The target is a CdiI immunity protein domain-containing protein from Pseudomonas.

Target sequence: MLPTPADIDALIGFLPQLYPNGVPIEAYTFKEPHPWPIYAKVVDDFYEQARKDCWLDIDYRPTADRLVSEPGAIEQASLAQLQSLVTYYVRGERFCDGHWGTMIAKGYVQRLLTRLAQLREAM

Starting nanobody (VHH) binder, numbered sequentially: QLQLVESGGGLVQAGGSMRLSCAASGSIIDYPMGWHRQAPGKQRELVAAIKNGKVLYDDSVKGRFTISRDNTKNTVYLQMNSLKVEDTAVYYCARSDTTWPSEPAYWGQGTQVTVSS

Folding the sequences together gives this model.
């Protein structure tokens, strides 16, 4: 099922927290003795919100792969396509430690949340 | 809210073995999971942690304890072998929110492990 306006509001509220003045926060660090990155709390809070069932698309791969590879595709995405993209951002951590941080640092989360805010405004 | 429920504790003789289990009410697959313990009069300390197949052990238990997880049962285990009296403690399961500074956000209620000589 697609996310509701309330679901969208809960997620886009992270935009200024993750990108103060448009610049990504330091999303993670290494803290001995952990062999994996330790994320800032706001990053963890964002992904707790993003992992809720309203953002789940089990068939996300073809859509998400296109959105991240094609210039400008995220900025034109529909809500359903952004749902696929959120699933991609969430699930990547299962395969690569640091994925959550990379999606923030490279601006992919910024582009996602900016597009979601645009769609929310039109609602 | 995530709930963590430990089981498997009790009384055991030194040199014995015991397996602790931690059942989670929600998904734990994306997070580090850990076992901590608190002996009488001491601070709670990390015993073992696991994420994506990578493991971390406190030096005092390395080679004797094994942490593992079953993602299909949403459960974390601590196999404790060659137990010593100094392993006596309340053992807590925890899920880390990877916070800064690092401290687990979700704790179980604890299970007592008592090792008699």

All structures and effects on binding described here are computed, not measured.

## Variant 1: S27F

S27F, in CDR1, is predicted to weaken binding. The binder's Ser27 has no stable contact with the target, and the phenylalanine variant cannot be placed reliably, so contacts do not explain the loss.

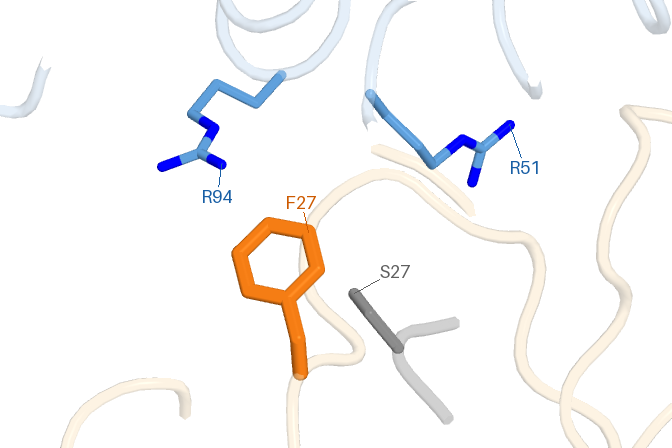
S27F with target Arg51 and Arg94; in close-ups the old side chain is gray, the new one orange and target residues blue. Throughout, dashed lines are the polar contacts of just the one model drawn; the description keeps to bonds found in a majority of the models.

## Variant 2: I29D, K51W

I29D with K51W comes out behind in the prediction. In the parent sequence, CDR1 Ile29 rests against target Arg94, while CDR2 Lys51 lies against target Trp36 and forms salt bridges with Glu93 and Asp97. The variant's pose is uncertain, but tryptophan cannot supply that positive charge, which may contribute.

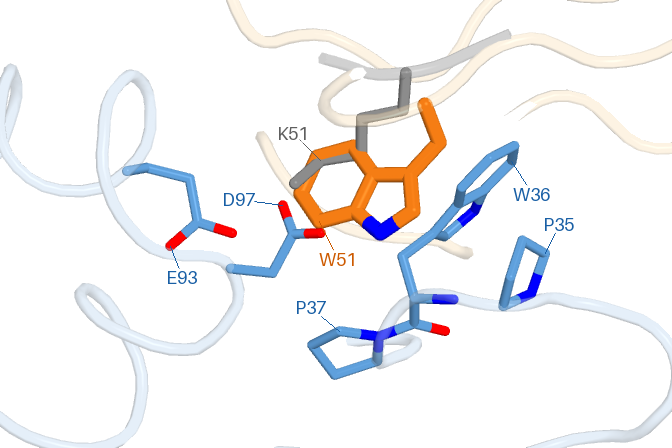
K51W, laid onto the parent's pose, with target Pro35, Trp36, Pro37, Glu93 and Asp97.

## Variant 3: P32L, D97N

P32L with D97N is predicted to strengthen binding. In CDR1, Leu32 reaches target Trp36, where proline had no lasting contact. In CDR3, the binder's Asp97 sat near the similarly charged target Glu48; neutral Asn97 packs against that glutamate, and its backbone hydrogen-bonds to target Arg51. Binder Leu56 loses touch with target His34.

Added hydrophobic contact and relief of repulsion are both plausible causes. The pair is carried forward in the parent sequence.

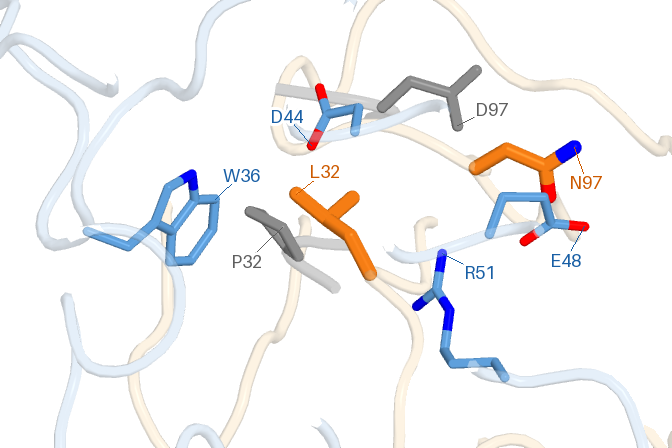
D97N and P32L with target Trp36, Asp44, Glu48 and Arg51.

## Variant 4: N52D

N52D is computed to be strongly unfavorable. CDR2 Asn52 hydrogen-bonds to the backbone of target Glu93 and leans on Arg94; the variant has no dependable pose. Aspartate has nearly the same shape but cannot donate a side-chain hydrogen bond, and its charge probably suits the nearby target Glu93 and Asp97 poorly.

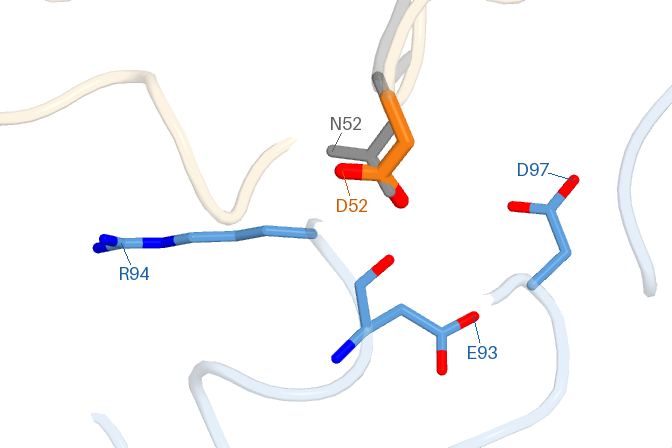
N52D with target Glu93, Arg94 and Asp97.

## Variant 5: S102Y

With S102Y, the modelled interaction gets stronger. CDR3 Ser102 made no consistent contact, whereas tyrosine both packs against and hydrogen-bonds to target His34, suggesting that its reach pays off.

Nearby, binder Leu56 gains contact with target Trp36, and binder Pro101 loses it. Binder Thr99 trades packing on target Ile38 for a hydrogen bond to the Pro37 backbone. Tyr102 joins the parent sequence.

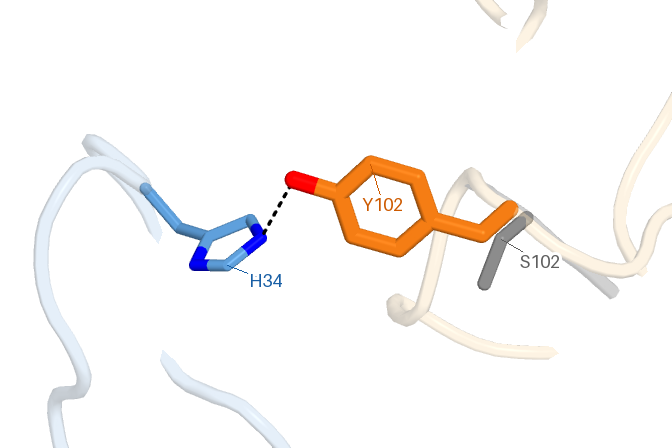
S102Y with target His34.

## Variant 6: I29Y

I29Y ranks lower than the parent sequence. Isoleucine and tyrosine both lie against target Arg94, so the larger ring gains no new partner. The contacts leave the decline unexplained.

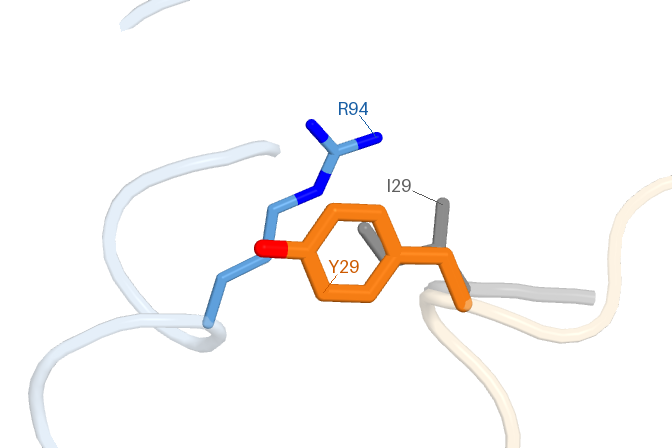
I29Y with target Arg94.

## Variant 7: Y31F, Y102L

Y31F with Y102L is predicted to weaken binding greatly. Phe31 preserves CDR1 packing against target Arg51, but Leu102 no longer engages target His34. Binder Asp30 also loses its backbone hydrogen bond to Arg51, and binder Leu56 leaves target Trp36. Losing His34 is a likely cost, given S102Y, though Y31F may share the responsibility.

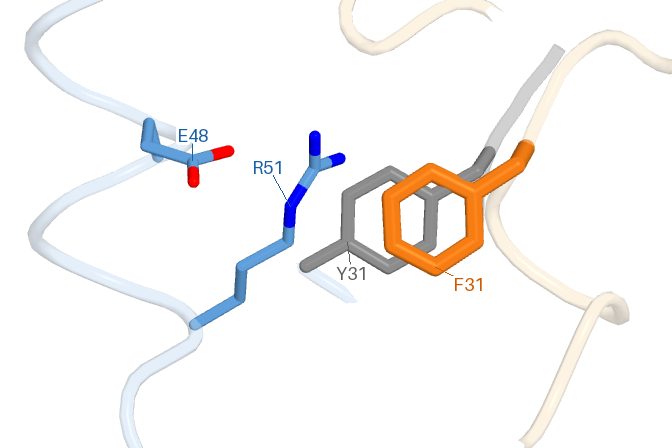
Y31F with target Glu48 and Arg51.

## Variant 8: Y31R, I50E, N97H

Together, Y31R, I50E and N97H are computed to be unfavorable. Arg31 forms a salt bridge with target Glu48 but also approaches target Arg51, so repulsion may offset the attraction. His97 packs against Glu48, and the backbone hydrogen bonds from binder positions 30 and 97 to Arg51 disappear. Position 50 only grazes target Trp36 with either residue.

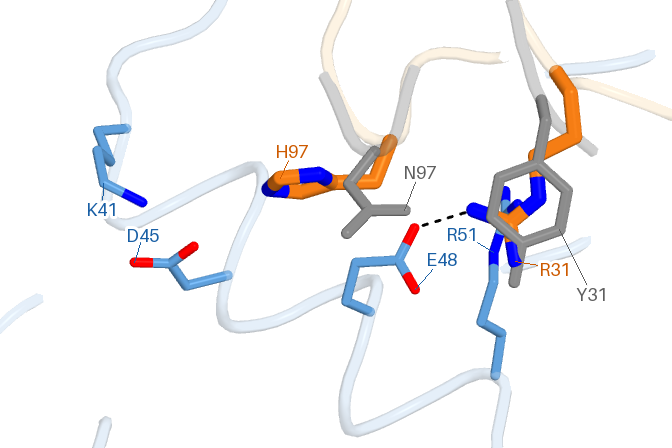
Y31R and N97H with target Lys41, Asp45, Glu48 and Arg51.

## Variant 9: N52H

N52H leaves predicted binding about the same. Histidine keeps the hydrogen bond to the target's Glu93 backbone and the contact with Arg94, adding packing against Glu93. Set beside N52D, this suggests that a neutral hydrogen-bond donor matters more than exact shape. The parent sequence retains Asn52.

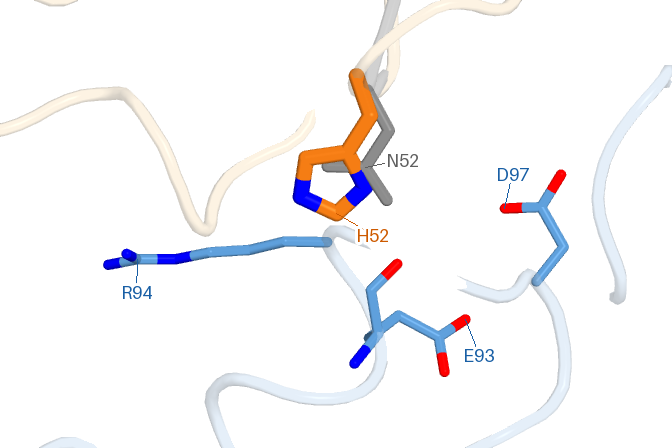
N52H with target Glu93, Arg94 and Asp97.

## Variant 10: I29P, L32W, T98L

The variant with I29P, L32W and T98L ranks far lower. The original residues contact target Arg94, Trp36 and Asp44, respectively; their replacements cannot be positioned with confidence. Proline might distort CDR1, tryptophan might crowd Trp36, and leucine offers an aspartate no polar partner.

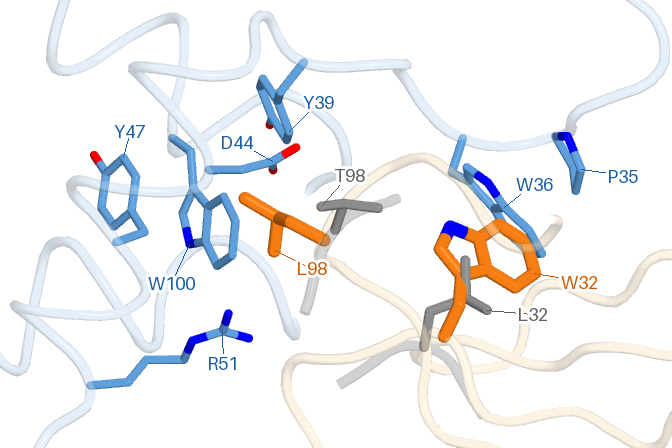
T98L and L32W, laid onto the parent's pose, with target Pro35, Trp36, Tyr39, Asp44, Tyr47, Arg51 and Trp100.

## Variant 11: L32Y, T98N

L32Y with T98N makes the modelled interaction much weaker. Locally, little looks amiss: Tyr32 still meets target Trp36, and Asn98 adds a hydrogen bond to target Asp44 and contact with the target's Trp100.

In CDR2, however, Lys51 loses its salt bridges to target Glu93 and Asp97, and Asn52 separates from target Arg94. The larger side chains may shift the binder enough to disturb this other loop.

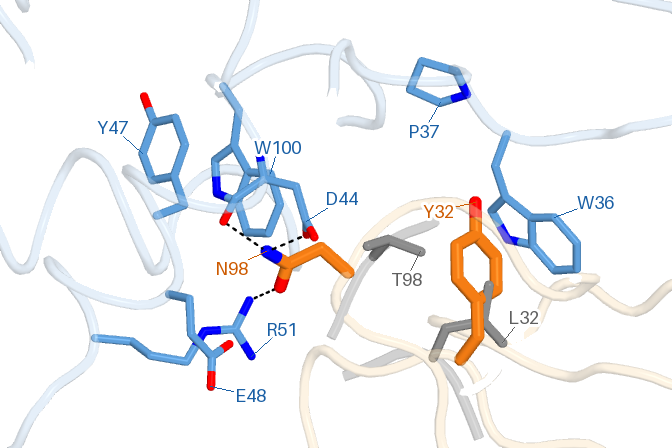
T98N and L32Y with target Trp36, Pro37, Asp44, Tyr47, Glu48, Arg51 and Trp100.

## Variant 12: Y31F, T98P

Y31F with T98P falls behind in the prediction. Both new residues reach target Tyr47, and Pro98 also touches the target's Trp100. Yet binder Asp30 and Asn97 lose their backbone hydrogen bonds to target Arg51, binder Thr99 loses its bond to target Pro37, and binder Arg95 comes close to Arg51. The added packing apparently cannot repay these polar costs.

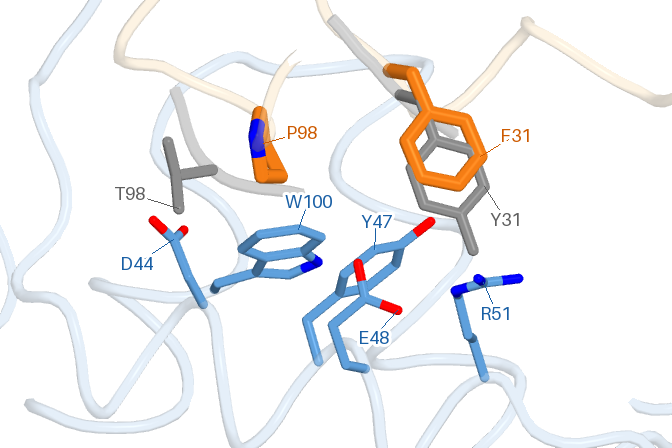
Y31F and T98P with target Asp44, Tyr47, Glu48, Arg51 and Trp100.

## Variant 13: I29D, V55I

I29D with V55I is predicted to weaken binding. Asp29 replaces packing against target Arg94 with a salt bridge, and binder Tyr31 gains a hydrogen bond to target Arg51. CDR2 position 55 stays at the fringe of target Pro35 and Trp36. Binder Asp30 already pairs with Arg94, so another acid may be worth less than the lost packing.

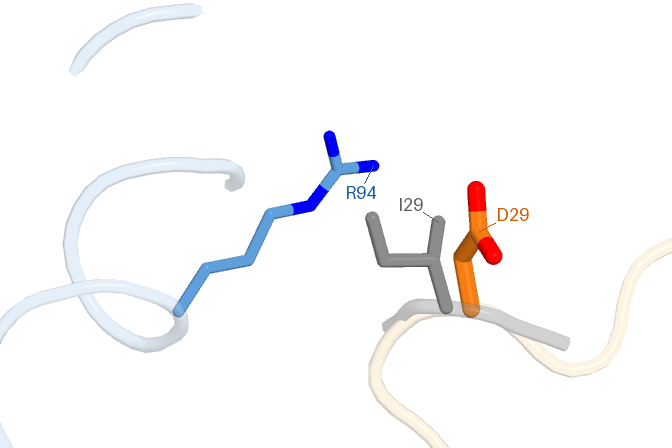
I29D with target Arg94.

## Variant 14: N52Y, K54M, T99M

Combining N52Y, K54M and T99M is computed to be highly unfavorable. No reliable pose emerges, so only the old contacts offer clues. Methionine can reproduce neither the salt bridge from Lys54 to target Asp97 nor the hydrogen bonds from the Thr99 hydroxyl to the target backbone at Pro37 and Tyr39. Tyr52 may also fit poorly beside target Glu93.

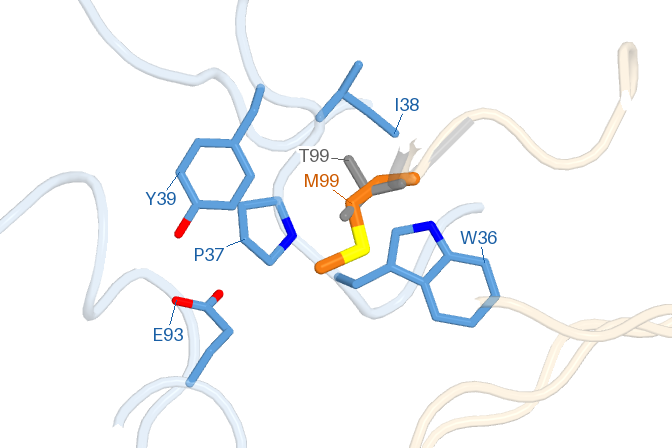
T99M with target Trp36, Pro37, Ile38, Tyr39 and Glu93.

## Variant 15: L56Y, T99H

L56Y with T99H comes out far behind in the prediction. Tyr56 stays on target Pro33 but exchanges Trp36 for His34. His99 keeps its backbone bond to target Trp36, while packing replaces threonine's side-chain hydrogen bonds. Binder Lys51 loses its salt bridges, and the binder's Trp100 leaves His34. Extra bulk may again be unseating CDR2.

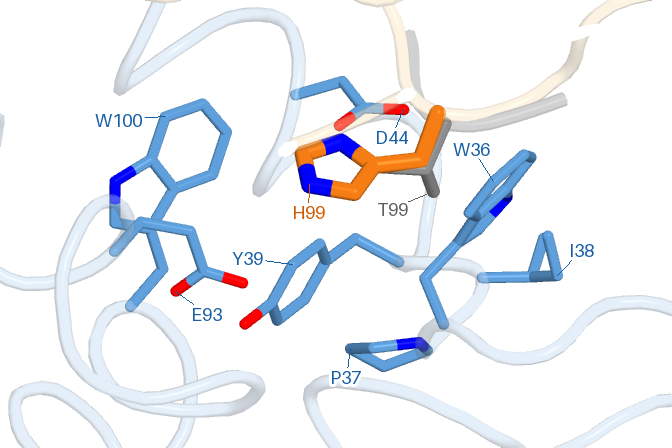
T99H with target Trp36, Pro37, Ile38, Tyr39, Asp44, Glu93 and Trp100.

## Variant 16: L32V, K54G, T99V

With L32V, K54G and T99V, the modelled interaction gets weaker. Val32 still meets target Trp36, although binder Ala49 and Leu56 no longer do. Gly54 gives up the salt bridge to target Asp97 and most contact with Pro35 and Trp36. Val99, shaped like threonine, packs against target Trp36, Ile38 and Tyr39 but has no hydroxyl to bond with their loop. Any of these losses could contribute.

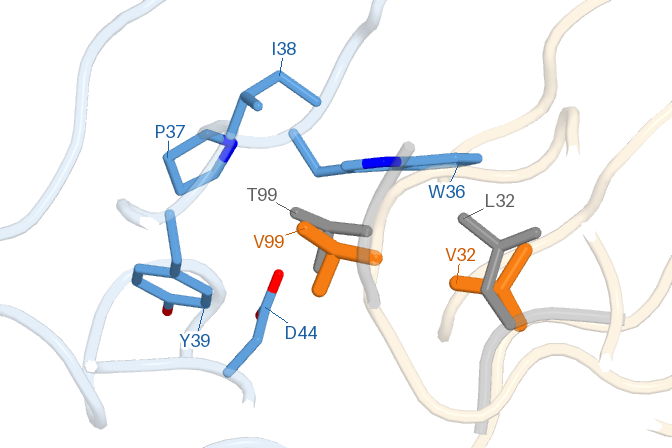
T99V and L32V with target Trp36, Pro37, Ile38, Tyr39 and Asp44.

## Variant 17: Y31W, T98S, W100T

Y31W, T98S and W100T are together computed to be favorable. Trp31 spans target Glu48 as well as Arg51, while the smaller Ser98 and Thr100 keep contact with target Asp44 and Ile38, respectively. Binder Asn97 gains a hydrogen bond to Glu48, and the binder's Thr99 backbone gains one to Asp44.

In exchange, binder positions 100 and 101 leave target His34, Leu56 leaves target Trp36, and Thr99 loses its bond to target Pro37. A broader ring and a slimmer CDR3 may fit the target's helical surface better, though no edit can be credited alone. All three enter the parent sequence.

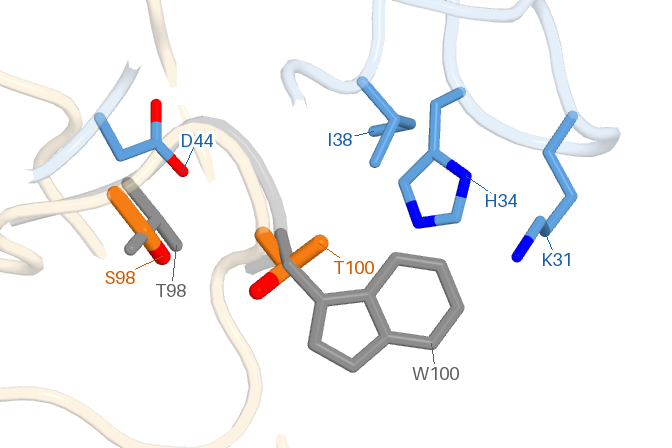
W100T and T98S with target Lys31, His34, Ile38 and Asp44.

## Variant 18: N52E, N97R

N52E with N97R ranks much lower. Arg97 forms a salt bridge with target Glu48 but gives up asparagine's hydrogen bonds to Glu48 and Arg51. Glu52 stays against target Arg94 without bonding to the Glu93 backbone, and binder Lys51 loses its salt bridge to target Asp97. As with N52D, an acid seems poorly suited here, although Arg97 may also be costly.

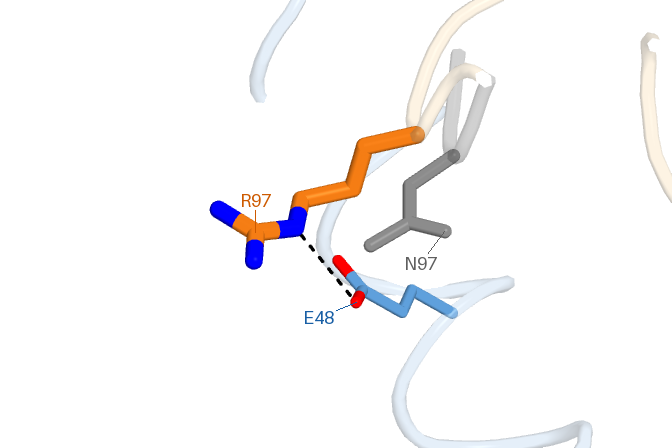
N97R with target Glu48.

## Variant 19: K51F, K54Y, T99Y

K51F, K54Y and T99Y are jointly predicted to weaken binding sharply. The variant's placement is uncertain. Aromatic rings replace the lysines that paired with the target's Glu93 and Asp97 patch and the threonine that bonded to its Tyr39 backbone, so lost charge pairing and crowding are both plausible.

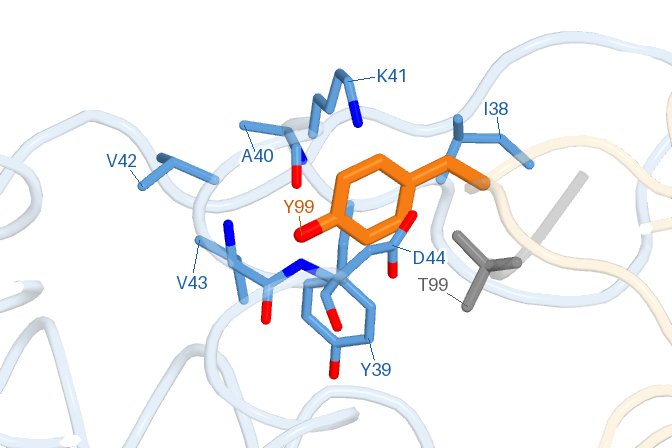
T99Y, laid onto the parent's pose, with target Ile38, Tyr39, Ala40, Lys41, Val42, Val43 and Asp44.

## What the predictions favor

The best design is variant 17, which carries Y31W, P32L, D97N, T98S, W100T and S102Y. It ranks far above the start, and its interface is predicted with confidence.

Final sequence: QLQLVESGGGLVQAGGSMRLSCAASGSIIDWLMGWHRQAPGKQRELVAAIKNGKVLYDDSVKGRFTISRDNTKNTVYLQMNSLKVEDTAVYYCARSNSTTPYEPAYWGQGTQVTVSS

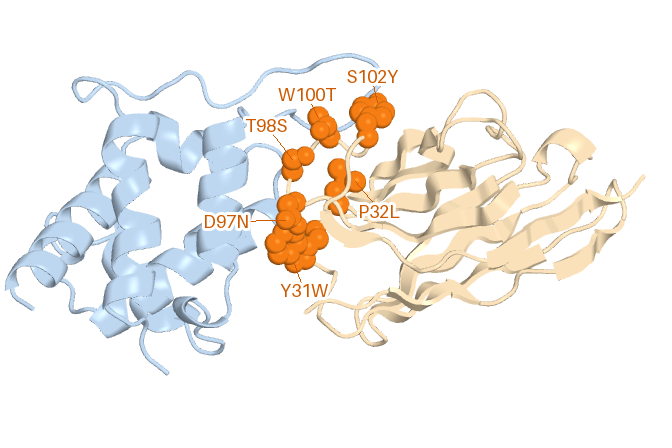
The final complex, with the target pale blue, the binder pale orange and side chains that differ from the start as orange spheres.

In CDR1, the predictions favor packing against the target's charged helical residues: Ile29 on target Arg94, with Asp30 supplying the salt bridge, and a broad aromatic Trp31 across target Glu48 and Arg51. A medium-sized hydrophobic residue, Leu32, joins binder Ala49 against target Trp36.

In CDR2, they favor lysines at 51 and 54, whose long chains lie against Trp36 and whose charges meet the target's acidic Glu93 and Asp97 patch. Position 52 suits a neutral donor, asparagine or histidine, for the Glu93 backbone.

In CDR3, they favor compact, uncharged polar residues: Asn97 at target Glu48, Ser98 at target Asp44, Thr99 along the target backbone at Tyr39, and Thr100 at target Ile38. The longer Tyr102 reaches target His34.

They disfavor an acid at binder position 52 and tyrosine at 29. Less certainly, because the edits came in groups, they disfavor removing the CDR2 lysines, placing charge at 97, and adding bulk at 32, 98 or 99. A new salt bridge or extra packing tends not to help when existing polar contacts are lost along the way.